The binder covers a patch of 2-C-methyl-D-erythritol 4-phosphate cytidylyltransferase from Chloroflexota, made up of an exposed strand, its flanking loops and the neighbouring helices. Every structure and effect on binding described here comes from computation, and none has been measured.

The target sequence is: MGEIVGAIIVSAGFSTRMKGIEKAIFEMDGVPLVIRTAQVFERNPEVDEIVLVVRNEHLRSLRSVIEEYNFTKIKAICIGGRTRRDSVKIGLETLSSSTWVIVHDGARPMVTNDLIVKGLKMARKTGAATPGLPPKDAIKMVTPKSMVIETLERDSVVSVQTPQTFRREILERAHKEFIGDAVDDAVMVEKIGIQVAVYPGSHTNMKVTTPEDLKFLEVLMKG

The starting design, a 63-residue minibinder, is: MKKKKRNWEIYASPEGLDEMNELIIEMGGEPINTEDGKKITDEQFDYFLELEEKRQKKKKKKK

Predicted starting complex, target first:
Amino acid sequence: MGEIVGAIIVSAGFSTRMKGIEKAIFEMDGVPLVIRTAQVFERNPEVDEIVLVVRNEHLRSLRSVIEEYNFTKIKAICIGGRTRRDSVKIGLETLSSSTWVIVHDGARPMVTNDLIVKGLKMARKTGAATPGLPPKDAIKMVTPKSMVIETLERDSVVSVQTPQTFRREILERAHKEFIGDAVDDAVMVEKIGIQVAVYPGSHTNMKVTTPEDLKFLEVLMKG
Amino acid sequence: MKKKKRNWEIYASPEGLDEMNELIIEMGGEPINTEDGKKITDEQFDYFLELEEKRQKKKKKKK
Repeated sequence: MGEIVGAIIVSAGFSTRMKGIEKAIFEMDGVPLVIRTAQVFERNPEVDEIVLVVRNEHLRSLRSVIEEYNFTKIKAICIGGRTRRDSVKIGLETLSSSTWVIVHDGARPMVTNDLIVKGLKMARKTGAATPGLPPKDAIKMVTPKSMVIETLERDSVVSVQTPQTFRREILERAHKEFIGDAVDDAVMVEKIGIQVAVYPGSHTNMKVTTPEDLKFLEVLMKG
Repeated sequence: MKKKKRNWEIYASPEGLDEMNELIIEMGGEPINTEDGKKITDEQFDYFLELEEKRQKKKKKKK
């Protein structure tokens, strides 16, 4: 009784990027990546409601596809803000009934049900959870002029992904108290003094940010 | 038998609303206002989409 799981799927973070890249990676085989991603959450029995956060130039095509695909869990489409943080913020405000919130990149359509469910299980224990993978390569801290400062201990670092899962009150507090932009929601939660648990991520849960990424995604989805 | 009535709502961040209104004004329309700067009514959404479609057709005819 009483637990409502809402997902915020963000696809609105192109503030200072090359405009040709945005158009080239918006969809694959005529289906927007954000819609492919949303289908995973729609089909997951642990997810109760979905909000998509998108750019206004995509609204017409997304409306058509949402109607065609007969989504039942999408409660809203939000036109995002200047930053990823602002886009997550409008999504969170729109999910007024959710007690657990999942924030996920719309450009990660290879997310699995297992990854979503494991995040929920971990967040129920700790309040905040993110998937992560150990880096395969050495990680160096560098100067702005690309000179090495030091090598980071590989056993002490992870490369994080989404979906990131939070108790609603924790995420709300983080967005209210944190100042500035943030690369993910976990950093905002971390900076207000709340521990974020890491659970195993997936190597195929890539984020499409370049045309090359899209080509790789095409191979993964067909193979 | 029936087209399913839309059962999802539209919201806009302040910046998102500004971007919508830039397109609306470009197309000679009246900018939309939202209560609390968030919720877009179905009528406003359809209005925006109609203008966006006209804008795309206008671009194609010029070339």

At the outset, the binder's strand pairs with the target's Lys75 to Ile79 through backbone hydrogen bonds. On the binder, Trp8 lies against the target's Ile66, Ile74 and Ile77, while the second helix faces the target's Leu59, Arg60 and Arg63. All mutations are in the binder, and each variant is built on and compared with the best so far, called the working design.

Problem: What do E9K and Y11N in the strand do, together with E53H in the second helix?

Solution: Predicted affinity is essentially unchanged, so the starting design stays. Lys9 and Asn11 keep the strand pairing, which uses backbone atoms. Asn11 trades the tyrosine's contacts with the target's Ala76, Cys78 and Thr94 for a hydrogen bond to Thr94, and His53 touches the target's Arg60 as the glutamate did.

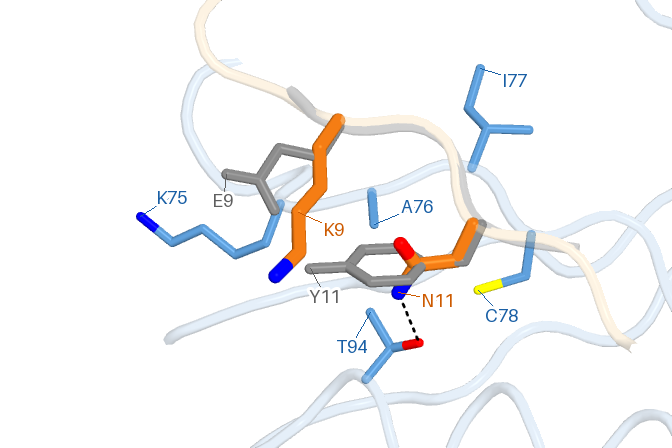
Y11N and E9K near the target's Lys75 to Cys78 and Thr94, with old side chains gray, new ones orange and target residues blue. Only one of the repeated predictions is pictured each time, with dashes for its possible hydrogen bonds; only those that persist from model to model count as bonds in the text.

Problem: How does the binder respond to R6Y in the loop before the strand, plus Y11V?

Solution: Predicted affinity holds level, and neither mutation is kept. Tyr6 removes a positive charge beside the target's Arg63 and hydrogen bonds to Arg63 and Glu67. Val11 preserves the pairing and meets the target's Cys78 and Ile90, but gives up Ala76 and Thr94. Gains and losses may cancel.

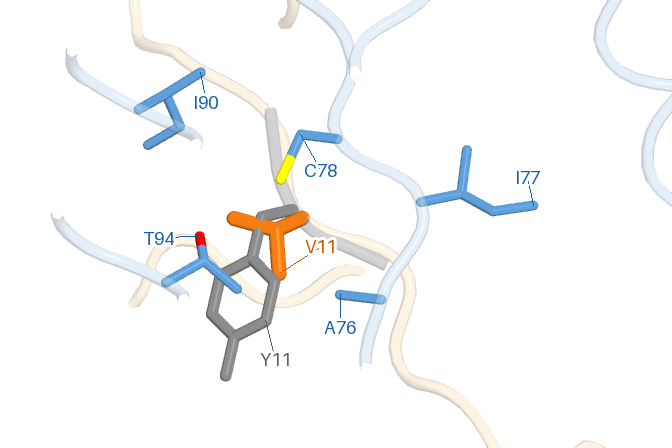
Y11V with the target's Ala76, Ile77, Cys78, Ile90 and Thr94.

Problem: What follows from E15Y in the first helix, K38H in a loop and F48S in the second helix?

Solution: There is no real change in predicted affinity, and the working design stands. Tyr15 removes a negative charge near the target's Asp86 and reaches Arg82. However, His38 lacks the lysine's salt bridge to the target's Glu93, and little Ser48 loses the phenylalanine's hold on the target's Asn56 and Leu59.

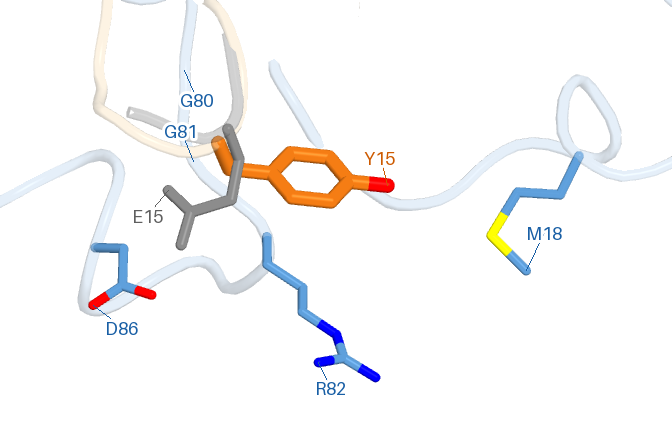
E15Y beside the target's Gly80, Gly81, Arg82 and Asp86.

Problem: What about N7M before the strand, with E15Q and G16I in the first helix?

Solution: Predicted affinity stays about the same, so these are set aside. Met7 only grazes the target, and Gln15 has no lasting contact. Ile16 adds nonpolar bulk against the target's Ile79, but the binder shifts, and its Ala12 contact and Ser13 backbone bond with Ile79 disappear.

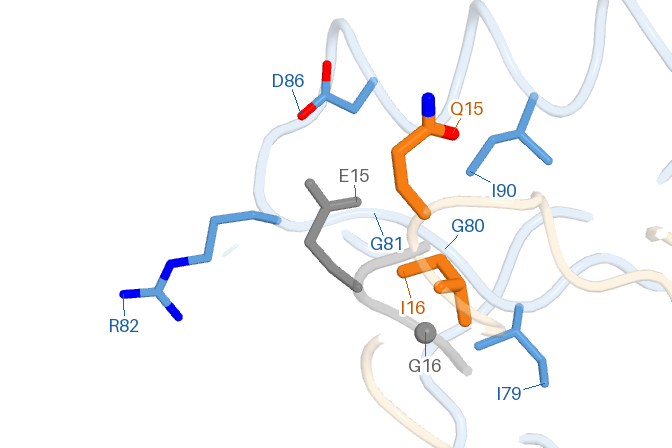
G16I and E15Q near the target's Ile79 to Arg82, Asp86 and Ile90.

Problem: What happens with E19V in the first helix and D46G in the second?

Solution: Predicted affinity is far lower, and the pair is dropped. Val19 cannot make the glutamate's hydrogen bond to the target's Asn56, and Gly46 loses the salt bridge to the target's Arg63. The binder's Phe48 and Leu49 also leave the target's Leu59, perhaps because glycine loosens their helix.

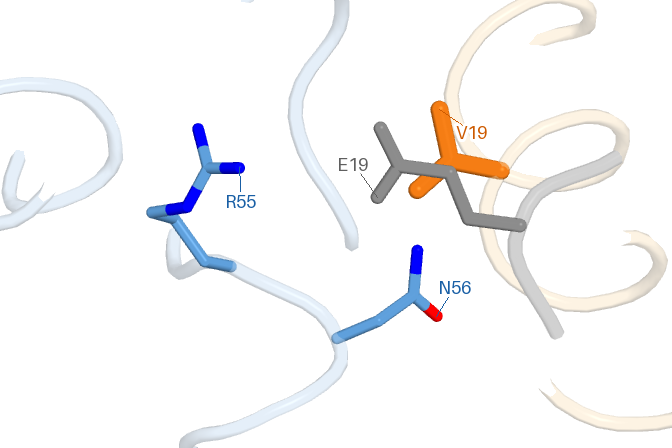
E19V next to the target's Arg55 and Asn56.

Problem: How does the design fare with R6A and K38R in loops and F45M in the second helix?

Solution: Predicted affinity is comparable, and nothing carries forward. Ala6 removes the like charge near the target's Arg63 but offers no contact in return. Arg38 preserves the lysine's interactions with the target's Ile90 and Glu93. Met45 still meets the target's Leu59 but, unlike the aromatic ring, misses Arg63.

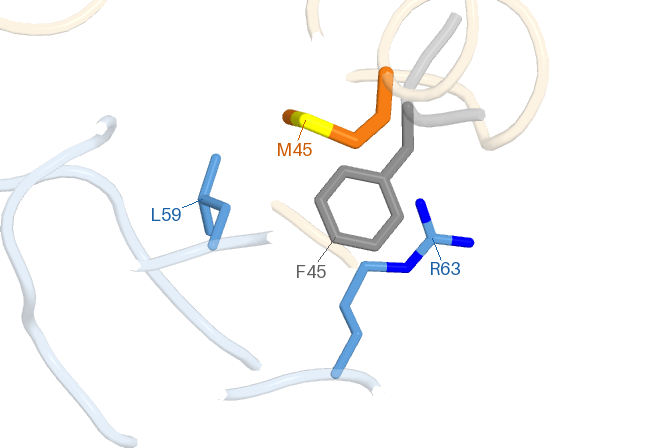
F45M with the target's Leu59 and Arg63.

Problem: What comes of S13G just after the strand, combined with K38I and L49Q?

Solution: The variant has lower predicted affinity and is discarded. Ser13 hydrogen bonds to the target's backbone from Ile79 to Gly81, whereas glycine, lacking a hydroxyl, makes no stable contact. Ile38 loses the target's Ile90 and Glu93, and polar Gln49 keeps Arg60 but leaves Leu59 and Arg63. Any of these losses could contribute.

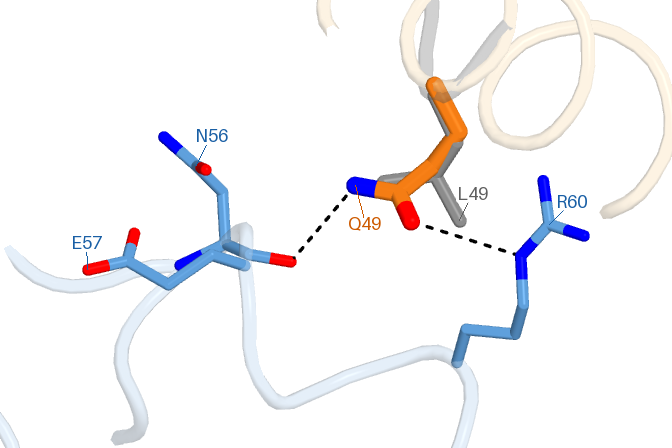
L49Q near the target's Asn56, Glu57 and Arg60, with the old binder laid onto the new pose.

Problem: What is the effect of S13T with D46A?

Solution: Predicted affinity is much as before, leaving the working design in place. Thr13 keeps a hydroxyl and the serine's hydrogen bonds, and also nestles against the target's Gly80, Gly81 and Ile90. Ala46 loses the Arg63 salt bridge, so that loss alone may not explain the large drop with E19V and D46G. Alanine also suits a helix better than glycine does.

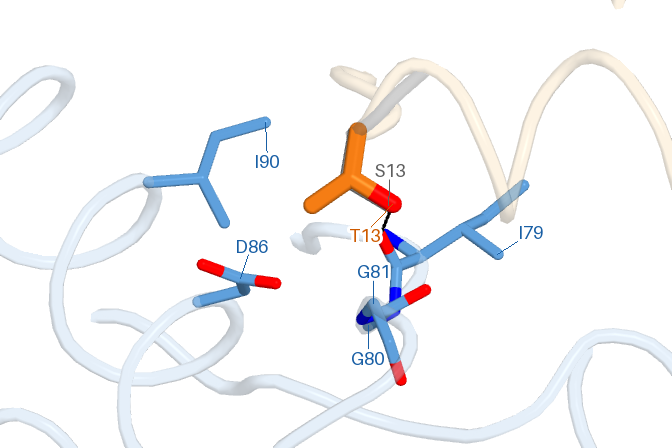
S13T beside the target's Ile79, Gly80, Gly81, Asp86 and Ile90.

Problem: What does R6Y do alongside E15S and F45Y?

Solution: Predicted affinity is higher, and this becomes the working design. Tyr6 lies against the target's Arg63 and Glu67, while Ser15 hydrogen bonds to the backbone of the target's Arg82. Both remove like-charge neighbours. Tyr45 keeps an aromatic ring on the target's Leu59 and Arg63. The binder's Trp8 gains a hydrogen bond to Glu67, and its Ile10 now meets Leu59. R6Y brought no gain when paired with Y11V, so the credit stays with the combination.

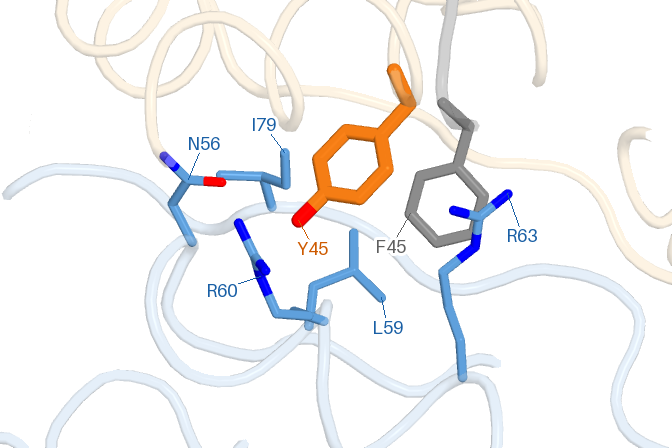
F45Y among the target's Asn56, Leu59, Arg60, Arg63 and Ile79.

Problem: How does this new working design take S13W and F48L?

Solution: Predicted affinity is lower, so both are left behind. Trp13 touches more of the target, including Asp86 and Lys89, but loses the serine's side-chain bonds to the backbone of the Ile79 to Gly81 stretch. Leu48 only brushes the target's Asn56, and the binder's Trp8 loses its bond to Glu67. A small hydroxyl seems to suit position 13 better than bulk.

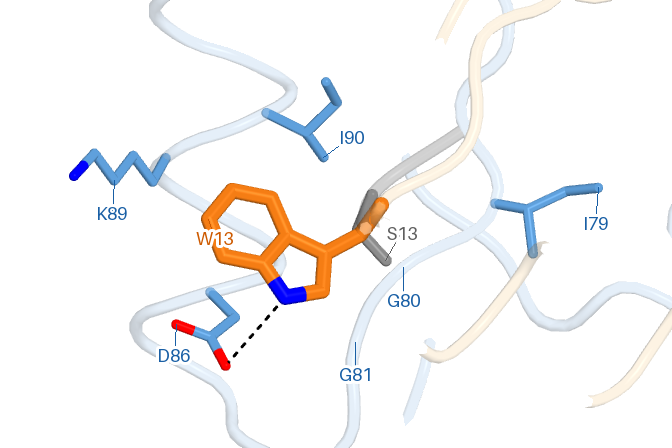
S13W with the target's Ile79 to Gly81, Asp86, Lys89 and Ile90.

Problem: What results from W8R and I40H in loops, with M20L in the first helix?

Solution: Predicted affinity is much lower, and the variant is rejected. No reliable binding arrangement emerges, so only the old contacts offer clues. The binder's Met20 rests on the target's Ile79, which Ile40 just skims. Replacing Trp8 is the likeliest cause, since it would put a positive charge among the target's isoleucines, near Arg63 and Lys75.

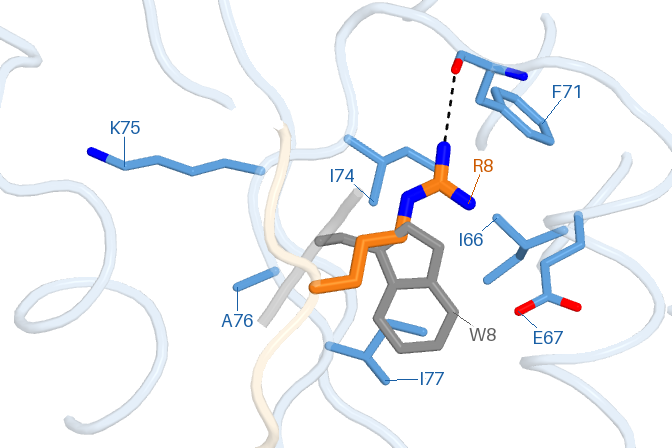
W8R by the target's Ile66, Glu67, Phe71 and Ile74 to Ile77.

Problem: What do I10Y and A12W do within the strand?

Solution: Far lower predicted affinity rules this pair out, and the binder cannot be placed with any certainty. In the working design, Ile10 meets the target's Leu59 and Ala12 meets its Ile79. Large rings here may crowd the interface and prevent the strands from pairing.

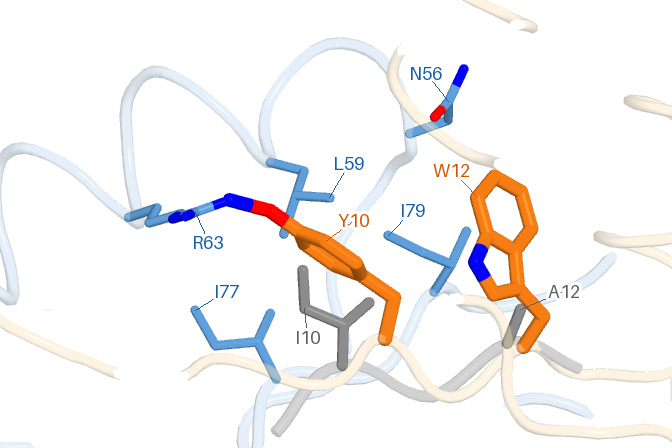
I10Y and A12W near the target's Leu59, Arg63, Ile77 and Ile79.

Problem: How about I10E together with D46Q?

Solution: Predicted affinity is again far lower, with no dependable model of the complex, and the working design remains. Glu10 would put a charge against the target's nonpolar Leu59, and Gln46 cannot form the salt bridge to Arg63. Because an earlier variant tolerates losing that bridge, I10E is the stronger suspect.

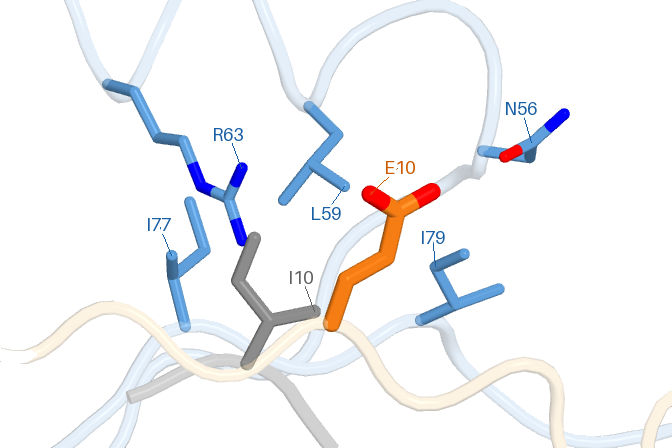
I10E with the target's Asn56, Leu59, Arg63, Ile77 and Ile79.

Problem: What do F48Y and E53D change in the second helix?

Solution: The pair gives higher predicted affinity and joins the working design. Phe48 simply leans on the target's Asn56, whereas tyrosine, with its added hydroxyl, hydrogen bonds to it. Glu53 has no persistent contact in the preceding design, but the shorter Asp53 forms a salt bridge with the target's Arg60. Either or both may account for the gain.

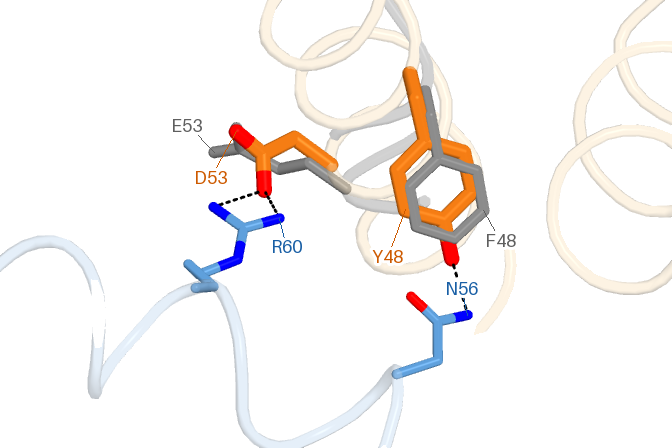
F48Y and E53D with the target's Asn56 and Arg60.

Problem: What is the result of Y6H, Y11L and Y45W?

Solution: Predicted affinity is lower, and none is adopted. His6 loses the target's Arg63 and hardly reaches Glu67. Leu11 keeps the strand pairing but loses the target's Ala76. Trp45 adds contact with the target's Ile77 but lacks the tyrosine's hydrogen bond to the Arg60 backbone. The bond from the binder's Trp8 to Glu67 also goes.

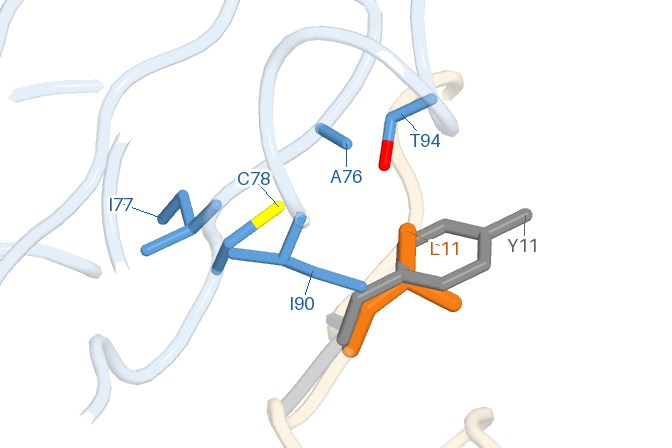
Y11L beside the target's Ala76, Ile77, Cys78, Ile90 and Thr94.

The best design overall carries R6Y, E15S, F45Y, F48Y and E53D, with a confidently modelled interface and higher predicted affinity than the start.

Its sequence is: MKKKKYNWEIYASPSGLDEMNELIIEMGGEPINTEDGKKITDEQYDYYLELEDKRQKKKKKKK

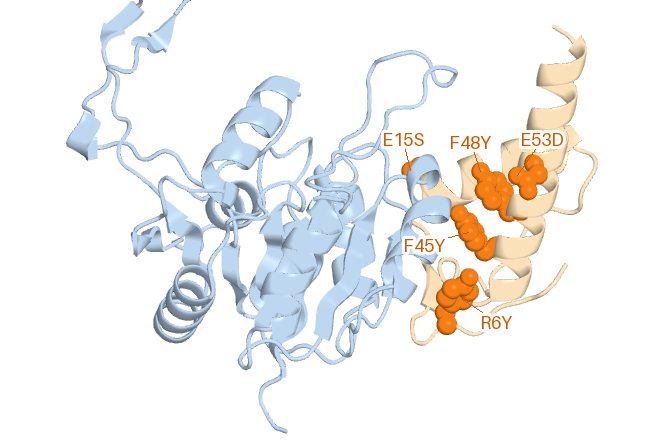
The whole final complex, with the target pale blue, the binder pale orange and side chains that differ from the start as orange spheres.

Since no mutation is tested alone, the lessons for individual positions are inferences. The predictions favor a binder strand paired with the target's Lys75 to Ile79, with some freedom of side chain at binder positions 9 and 11. Around it, they favor Trp8 against the target's isoleucines, nonpolar Ile10 on Leu59, small Ala12 on Ile79, and serine or threonine at position 13 to bond with the backbone through Gly81.

Toward the edges, the predictions favor binder tyrosines at 6 and 45 beside the target's Arg63 and at 48 beside Asn56, with Ser15 by Arg82. Acidic groups suit the target's arginines: the binder's Asp42 and Asp46 pair with Arg63, and Glu52 and Asp53 with Arg60. The changes to avoid, all from variants with lower predicted affinity, are a charge at binder position 8 or 10, large rings at 10 and 12, loss of the hydroxyl at 13, and valine at 19 combined with glycine at 46.